Client: The target is a HigA family addiction module antidote protein from Photobacterium: MKNKPVAVGIILKEEFLEPMGITIVMLSEAMGVHRNTVSAIVNGKNINVTQAVLLASALGTSSEFWLNLQHNVDLWNARKMFEEVSKNIQAFDVNSLISNGYQ
The starting nanobody, numbered sequentially, is: QLQLVESGGGLVQPGGSLRLSCEASGFSSSIYAMYWYRQAPGKQRELVAFITRSGNTSYADSVKGRFTISRDNAKNTVYLQMNSLRPEDTAIYYCVTLRESGGKVTTYWGKGTPVTVSS

Computed backbone of the complex, before any changes:
Amino acid sequence: MKNKPVAVGIILKEEFLEPMGITIVMLSEAMGVHRNTVSAIVNGKNINVTQAVLLASALGTSSEFWLNLQHNVDLWNARKMFEEVSKNIQAFDVNSLISNGYQ
Amino acid sequence: QLQLVESGGGLVQPGGSLRLSCEASGFSSSIYAMYWYRQAPGKQRELVAFITRSGNTSYADSVKGRFTISRDNAKNTVYLQMNSLRPEDTAIYYCVTLRESGGKVTTYWGKGTPVTVSS
């Protein structure tokens, strides 16, 4: 994935809460969680499996909808972390392993 | 085809009660999150109450303590019990649901049922 994916909370806010007129308080009541939990998600905090299920129940989506959005964020972060780790790894010389005298 | 049909609206005096119904048809599954919206003349549409797939409920501050949303899954029907009605509750009331498939979200609206609260 080349572009940084949008945080789950941005999709939640812009595609659901704002168009539907759902406040943070209303969603927290519907999910059975403290309003600080919903506020953190809206502000870009990662969601877990339980939160994905509760969002799906409240908003009428599948749980997979929310989990896939979070998965894209996780993959992008993992790729960036792998790139930073890989900068410190010396190149493996494949030619020294397989080169034997094609002439 | 998913269809939502509201009923139960009418004319009522302040302090009175009405029960709105929203019957869903064309469902292959019996349980959805359901929302009640209202729109007064010249005003923006506003969310009044909703019930989640699991049965949790939430309400706008303007109706808390007066309105109760409930569901009868055997009848595929969601109700809005409206008590202690006020003139400011006058609006067309709509039931709404969302369905998501393949990452695409579709919103379904009923045609609305008018409620008038007037002496």
């Amino acid at each position: 994935m080349k572009n940084k994916p949008v945080a789950v909370g941005i999709i939640l806010k812009e595609e659901f809460l704002e168009p539907m007129g759902i406040t943070i308080v209303m969603l927290s009541e519907a999910m059975g969680v403290h309003r600080n939990t919903v506020s953190a998600i809206v502000n870009g905090k990662n969601i877990n499996v339980t939160q994905a299920v509760l969002l799906a129940s409240a908003l009428g989506t599948s749980s997979e909808f929310w989990l896939n959005l979070q998965h894209n964020v996780d993959l992008w972060n993992a790729r960036k972390m792998f790139e930073e780790v890989s900068k410190n790894i010396q190149a493996f010389d494949v030619n020294s392993l397989i080169s034997n005298g094609y002439q | 085809q998913l269809q939502l049909v509201e009923s139960g609206g009418g004319l009522v005096q302040p302090g009175g009660s009405l029960r709105l119904s929203c019957e869903a048809s064309g469902f292959s599954s019996s349980i959805y999150a359901m929302y009640w919206y209202r729109q007064a003349p010249g005003k923006q549409r506003e969310l009044v109450a909703f019930i989640t797939r699991s049965g949790n409920t939430s309400y706008a501050d303007s109706v808390k303590g007066r309105f109760t949303i409930s569901r009868d899954n055997a009848k595929n029907t969601v109700y809005l019990q409206m008590n202690s009605l006020r003139p400011e509750d006058t609006a067309i009331y709509y039931c709404v649901t969302l369905r998501e498939s393949g990452g695409k979200v579709t919103t379904y609206w009923g045609k609305g049922t008018p409620v008038t609260v007037s002496s």

Consultant: All structures and outcomes here are computed, not measured.

Client: Binder Ser54 hydrogen-bonds to target Ser57. Is S54P affinity-enhancing, affinity-reducing or affinity-neutral?

Consultant: Affinity-enhancing, as predicted, so it becomes the running best. Proline trades hydrogen bonding for packing on target Ser57, while binder Arg53 loses some contacts. The ring may help by stiffening the loop.

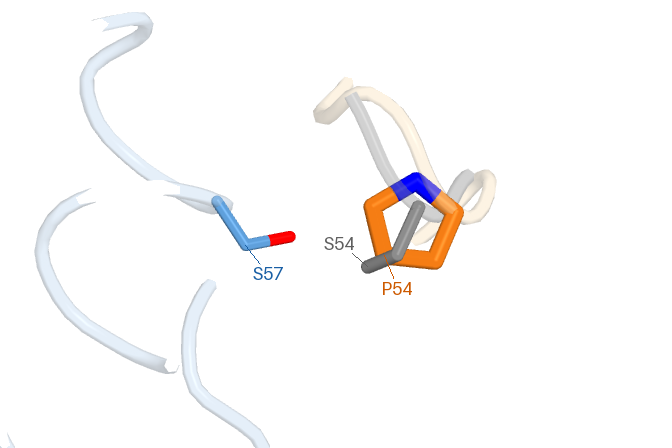
S54P beside target Ser57, with the old side chain gray, the new one orange and the target blue. Only one of the repeated predictions is pictured each time, with dashes for its possible hydrogen bonds; only those that persist from model to model count as bonds in the text.

Client: Binder Glu100 lies against target Thr61 and Phe65 and hydrogen-bonds to Ser62. Does E100N weaken or strengthen binding?

Consultant: It weakens predicted binding and is dropped. Asparagine keeps the packing but loses the bonds to target Ser62, probably because it is too short.

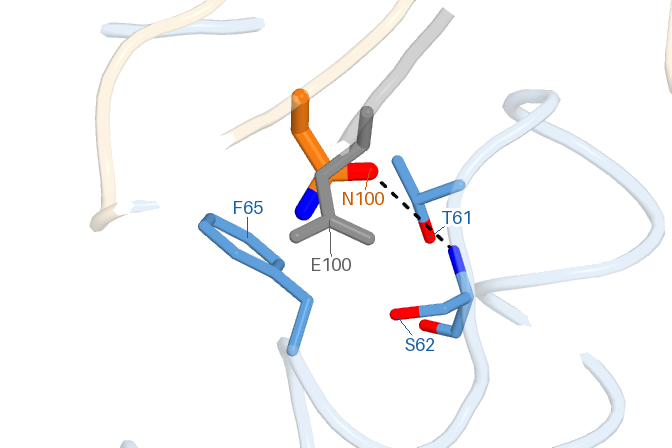
E100N beside target Thr61, Ser62 and Phe65.

Client: Consider F50R+N56H+E100L+V105W. Binder Phe50 touches target Ile22, Met26 and Ala30; Asn56 bonds to target Ala30; Glu100 meets target Thr61, Ser62 and Phe65; and Val105 touches target Phe16 and Phe65. Is binding raised, lowered or preserved?

Consultant: Lowered sharply in the prediction, so the set is discarded. No reliable binding arrangement emerges, and this design alone cannot single out a cause.

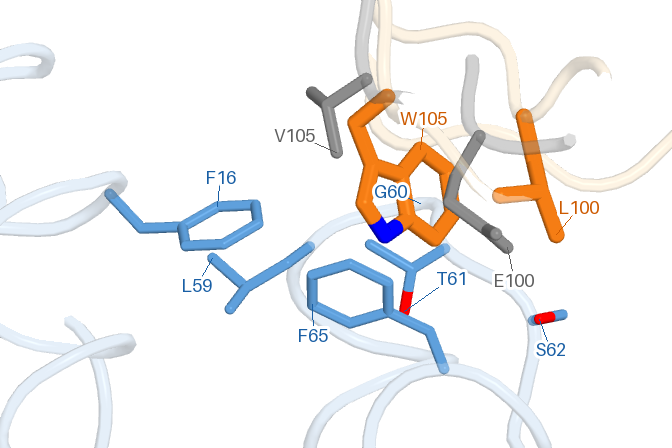
V105W and E100L overlaid on the earlier pose, near target Phe16, Ser62 and Phe65.

Client: Binder Ala33 grazes target Ala58, Leu59 and Gly60, and Gly103 grazes target Phe65. Binder Thr52 rests on target Ala30 and Ala58, and Asn56 bonds to that Ala30. How would you categorise A33H+T52S+N56L+G103I?

Consultant: Strongly affinity-reducing, by prediction, and not kept. The binder cannot be placed with confidence, so contacts offer no explanation.

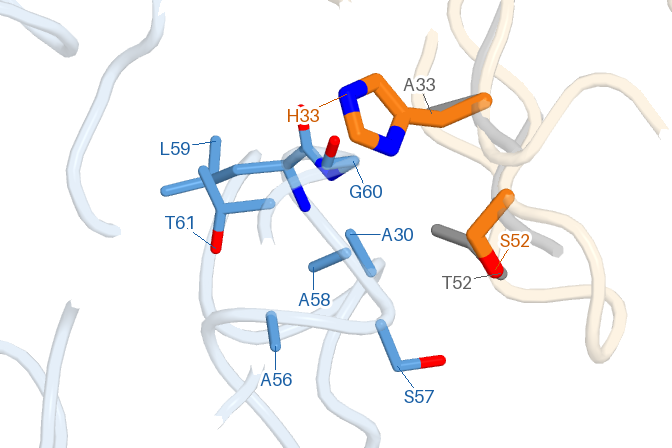
A33H and T52S overlaid on the earlier pose, near target Ala30, Ala58 and Leu59.

Client: Binder Asn56 touches target Ala30 and bonds to its backbone. Does N56G weaken or strengthen binding?

Consultant: It weakens modelled binding, so asparagine stays. Glycine hardly reaches target Ala30, and binder Tyr35 loses a bond to target Leu59, though binder Ala33 gains packing there. Glycine may leave the loop too flexible.

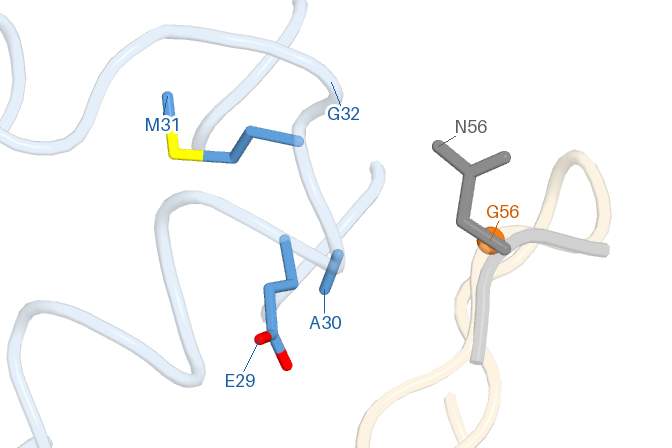
N56G beside target Glu29 and Ala30.

Client: Consider S58V. Binder Ser58 touches target Met26 and hydrogen-bonds to Glu29. Does it raise, lower or preserve binding?

Consultant: It raises predicted binding and joins the running best. Valine lies against target Met26, Glu29 and Ala30, suggesting that this helix face rewards nonpolar packing. Binder Arg53 regains its contacts, while binder Phe50 and Asn56 lose some packing.

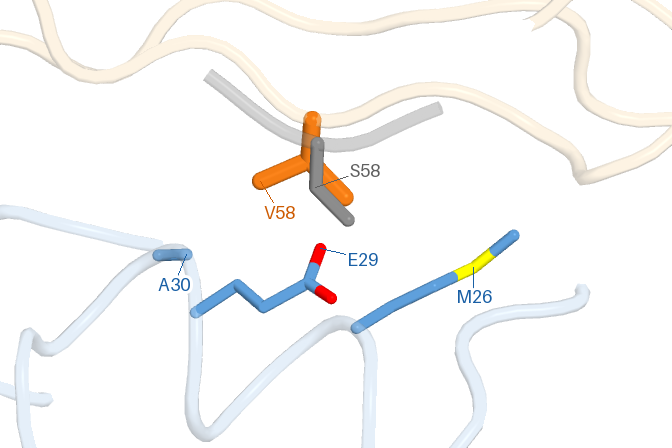
S58V beside target Met26, Glu29 and Ala30.

Client: Binder Arg53 bonds to the backbone of target Ser57, Gly60 and Thr61, and Asn56 to that of target Ala30. Binder Glu100 meets target Thr61, Ser62 and Phe65, and Gly103 skims that Phe65. Categorise R53I+N56T+E100Q+G103M.

Consultant: Affinity-enhancing in the model, making this the running best. Binder Ile53 keeps the backbone bond to target Ser57 and packing on Ser57 and Gly60. Binder Thr56 makes little contact, Gln100 still bonds to target Ser62, and Met103 reaches target Phe65, Asn68 and Leu69. Broader packing may help, but no replacement can be credited alone.

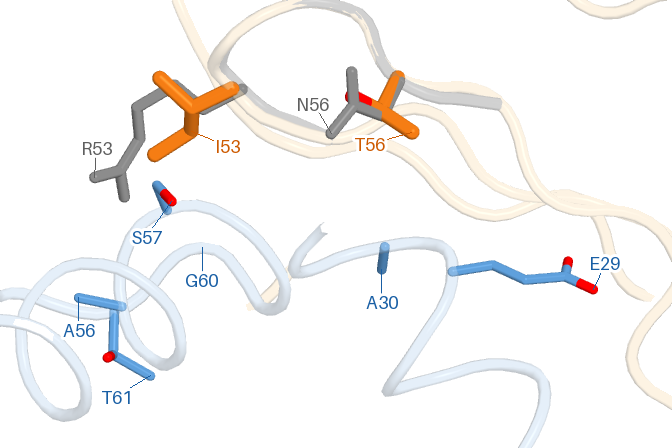
R53I and N56T beside target Ala30, Ser57 and Gly60.

Client: Binder Thr56 only brushes target Glu29 and Ala30. Does T56H weaken or strengthen binding?

Consultant: Neither; predicted binding is steady, and threonine stays. Histidine bonds to the backbone of target Ala30, which apparently adds little.

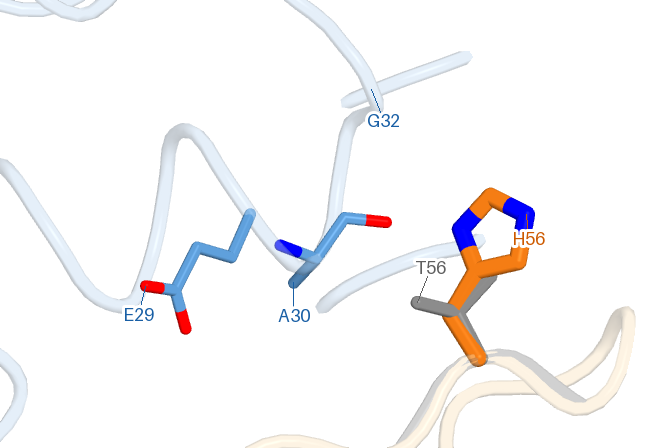
T56H beside target Glu29, Ala30 and Gly32.

Client: Consider Y35R+F50Y+T56Y+V58A. Binder Tyr35 touches target Met20 and bonds to Leu59. Binder Phe50 meets target Ala30, Thr56 brushes target Glu29 and Ala30, and Val58 covers both plus target Met26. Is binding raised, lowered or preserved?

Consultant: Predicted binding falls steeply, with no dependable pose, and the running best stands. Disturbed nonpolar packing is plausible, but the replacements' effects cannot be separated.

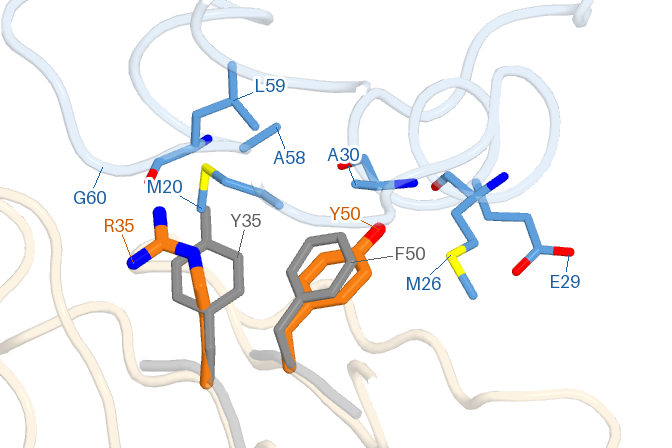
Y35R and F50Y overlaid on the earlier pose, near target Met20, Ala30 and Leu59.

Client: Binder Phe50 rests on target Ala30. Categorise F50R alone.

Consultant: Strongly affinity-reducing in the prediction, and rejected. No convincing pose remains, probably because a charge suits this nonpolar patch poorly. That could also account for the earlier set containing F50R.

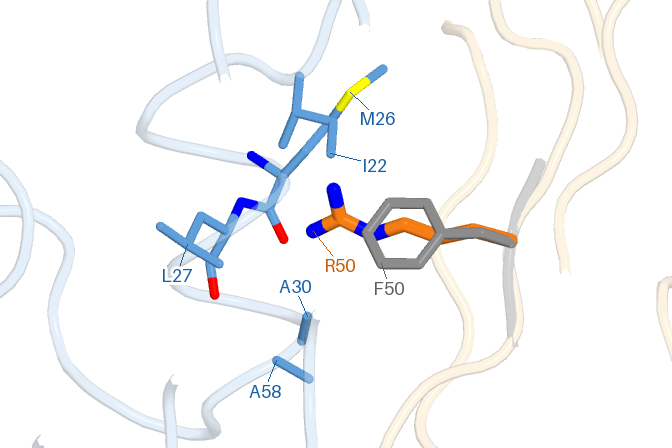
F50R overlaid on the earlier pose, near target Ile22, Met26 and Ala30.

Client: Binder Val58 covers target Met26, Glu29 and Ala30. Does V58D weaken or strengthen binding?

Consultant: It greatly weakens computed binding, so valine stays. The pose becomes uncertain; aspartate likely sacrifices nonpolar packing and repels target Glu29.

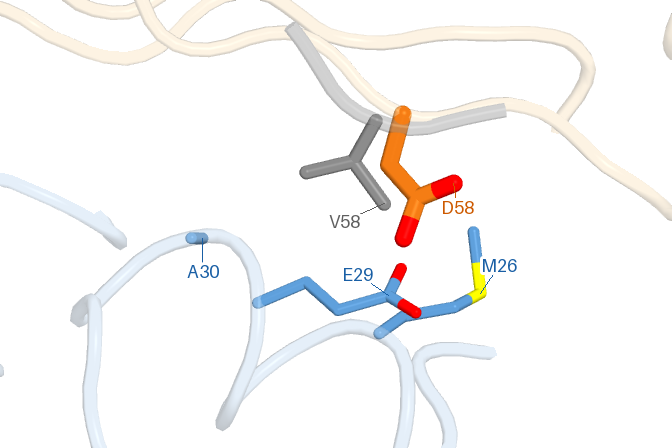
V58D overlaid on the earlier pose, near target Met26, Glu29 and Ala30.

Client: Consider T56G+T57I+V58A+M103W. Binder Thr56 skims the target helix that Val58 covers, binder Thr57 has no steady contact, and Met103 touches target Phe65, Asn68 and Leu69. Is binding raised, lowered or preserved?

Consultant: Lowered greatly in the model, so none is kept. Binder Gly56 and Ile57 make only glancing contact, binder Ala58 retains just target Met26, and Trp103 just target Asn68. Binder Ile53 also loses target Ser57. These losses together probably outweigh new packing by binder Phe50.

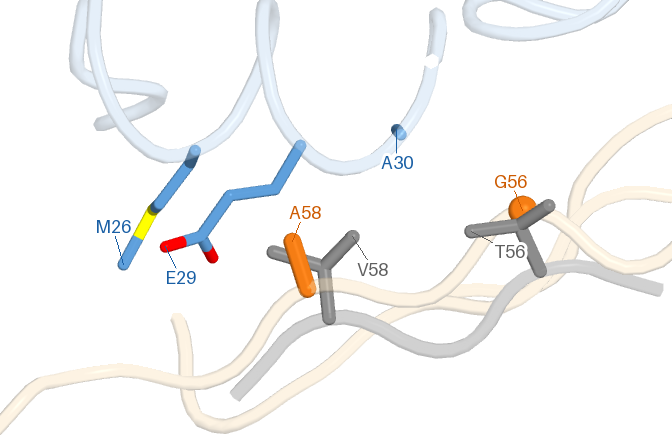
V58A and T56G beside target Met26, Glu29 and Ala30.

Client: Binder Leu98 nestles among target Phe16, Met20 and Leu59. Categorise L98Y.

Consultant: Affinity-reducing, by prediction, so leucine remains. Tyrosine holds only target Met20, and nearby contacts shift, suggesting that its ring is too bulky here.

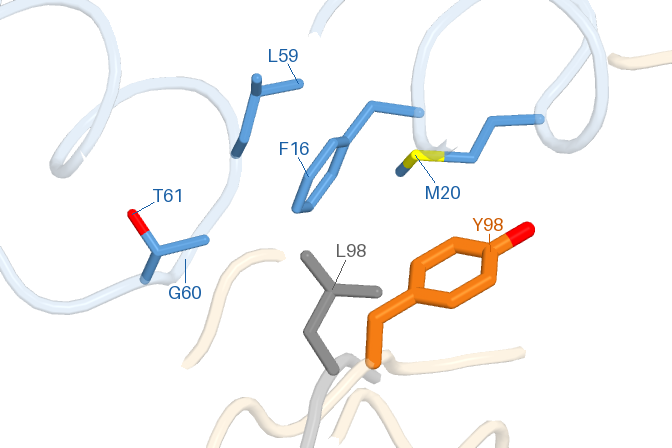
L98Y beside target Phe16, Met20 and Leu59.

Client: Binder Met103 lies along target Phe65, Asn68 and Leu69. Does M103F weaken or strengthen binding?

Consultant: Neither; modelled binding holds, and methionine stays. Phenylalanine merely grazes target Phe65 and Asn68, so close packing here seems dispensable.

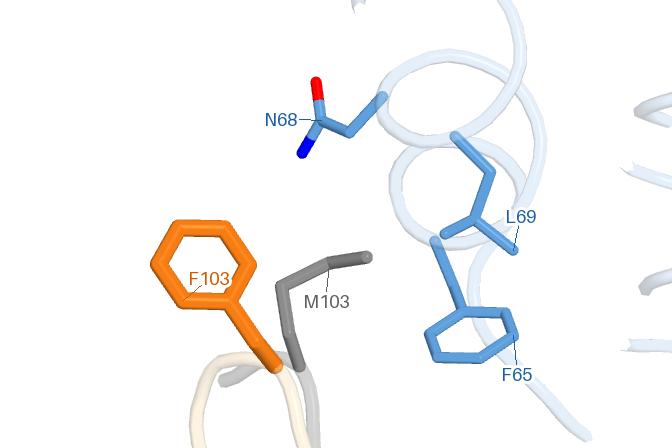
M103F beside target Phe65, Asn68 and Leu69.

Client: Consider T56I, where binder Thr56 skims target Glu29 and Ala30. Does it raise, lower or preserve binding?

Consultant: It preserves predicted binding and is not adopted. Isoleucine settles against target Ala30, but this position seems fairly indifferent to extra contact.

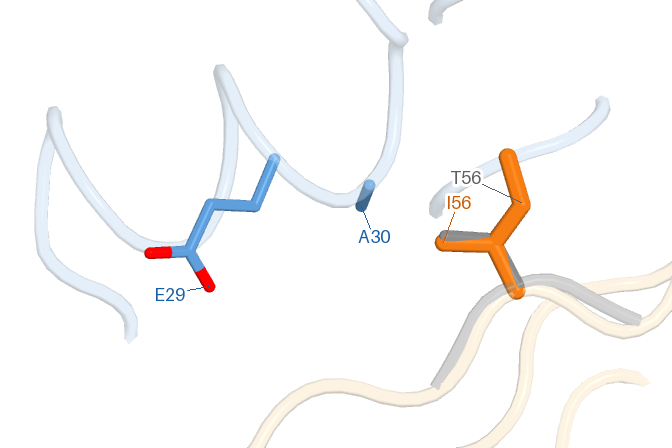
T56I beside target Glu29 and Ala30.

Client: Binder Phe50 sits against target Ala30. Categorise F50M.

Consultant: Affinity-neutral in the model, so phenylalanine stays. Methionine makes the same contact, suggesting that nonpolar character matters more than an aromatic ring.

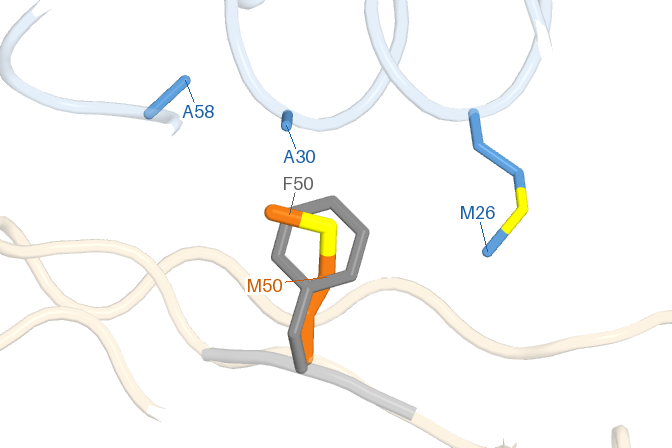
F50M beside target Met26, Ala30 and Ala58.

Client: Binder Gln100 hydrogen-bonds to target Ser62. Does Q100M weaken or strengthen binding?

Consultant: Neither; expected binding is steady, and glutamine remains. Methionine instead lies against target Thr61, Ser62 and Phe65, while binder Leu98 and Val105 lose some packing. Reaching that serine may matter more than bonding to it.

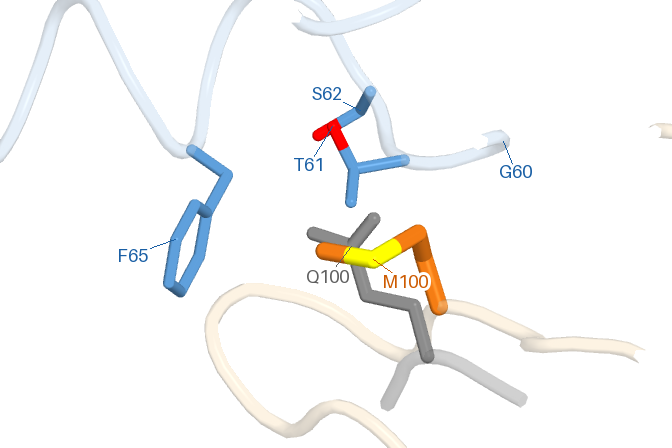
Q100M beside target Thr61, Ser62 and Phe65.

Client: Consider Y35S+I53V+P54E+L98I. Binder Tyr35 and Leu98 meet target Met20 and Leu59, with Leu98 also on target Phe16. Binder Ile53 and Pro54 meet target Ser57. Is binding raised, lowered or preserved?

Consultant: Lowered severely in the prediction, and the set is dropped. The pose changes: binder Ser35 and Ile98 meet target Glu15, Glu54 meets target Asn72, and binder Val53 has no steady partner. Altering several anchors together probably undoes the original fit.

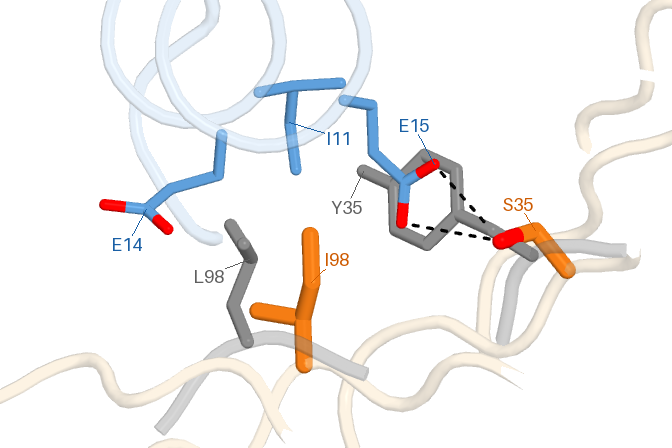
L98I and Y35S near target Ile11, Glu14 and Glu15, with the old binder overlaid on the new pose.

Client: Binder Ser29 has no steady contact, and Pro54 touches target Ser57. Binder Val58 covers target Met26, Glu29 and Ala30, and Met103 target Phe65, Asn68 and Leu69. Categorise S29V+P54A+V58A+M103W.

Consultant: Strongly affinity-reducing, as computed, and not kept. Binder Val29 stays out of contact, Ala54 bonds through its backbone to target Ser57, and Trp103 keeps methionine's partners. Binder Ala58 holds only target Met26. Giving up the helpful proline and valine is a likely cause, though neither is isolated here.

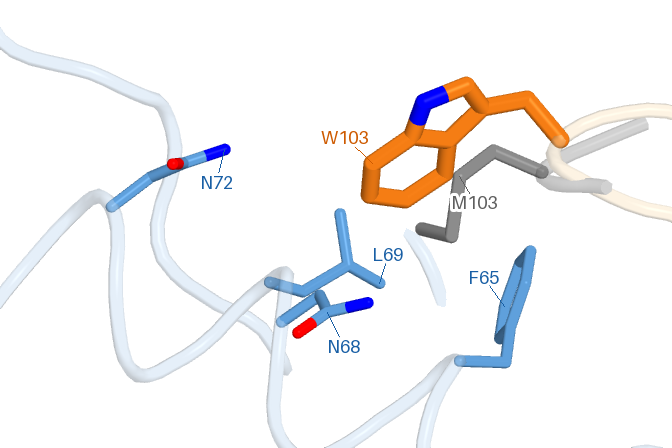
M103W beside target Phe65, Asn68 and Leu69.

Client: Which design is best overall?

Consultant: The one carrying R53I+S54P+N56T+S58V+E100Q+G103M, predicted to bind far better than the start, with a confidently modelled interface. Its sequence is: QLQLVESGGGLVQPGGSLRLSCEASGFSSSIYAMYWYRQAPGKQRELVAFITIPGTTVYADSVKGRFTISRDNAKNTVYLQMNSLRPEDTAIYYCVTLRQSGMKVTTYWGKGTPVTVSS

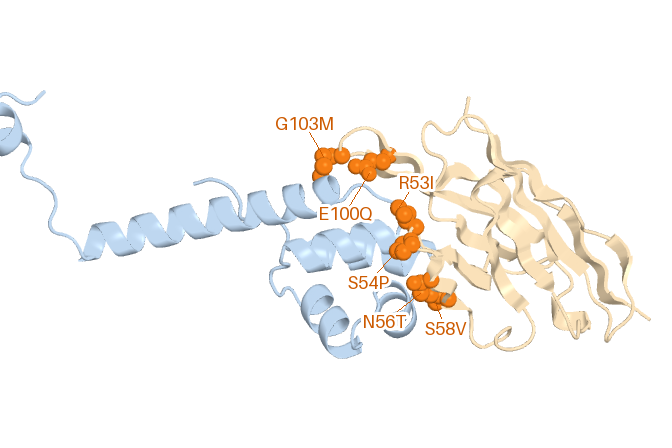
The final complex, with the target pale blue, the binder pale orange and the changed side chains as orange spheres.

Client: What does this target want from a binder?

Consultant: The predictions favor a nonpolar core supported by hydrogen bonds to the target backbone. Binder Tyr35, Tyr37 and Leu98 surround target Met20, while binder Leu47, Phe50, Thr52 and Val58 cover the patch around target Ile22, Met26 and Ala30. Binder Ile53 and Pro54 hold target Ser57, and Lys64 forms a salt bridge with target Glu29. Binder Gln100 reaches target Ser62, and Met103 and Val105 meet target Phe65.

On the binder, the clearest gains come from proline at 54 and valine at 58. The predictions also favor phenylalanine or methionine at 50, leucine over tyrosine at 98, and a long side chain at 100. Position 56 accepts threonine, histidine or isoleucine, and 103 methionine or phenylalanine. They disfavor arginine at 50, aspartate at 58, glycine at 56, asparagine at 100, and combinations that shrink Tyr35 or Val58.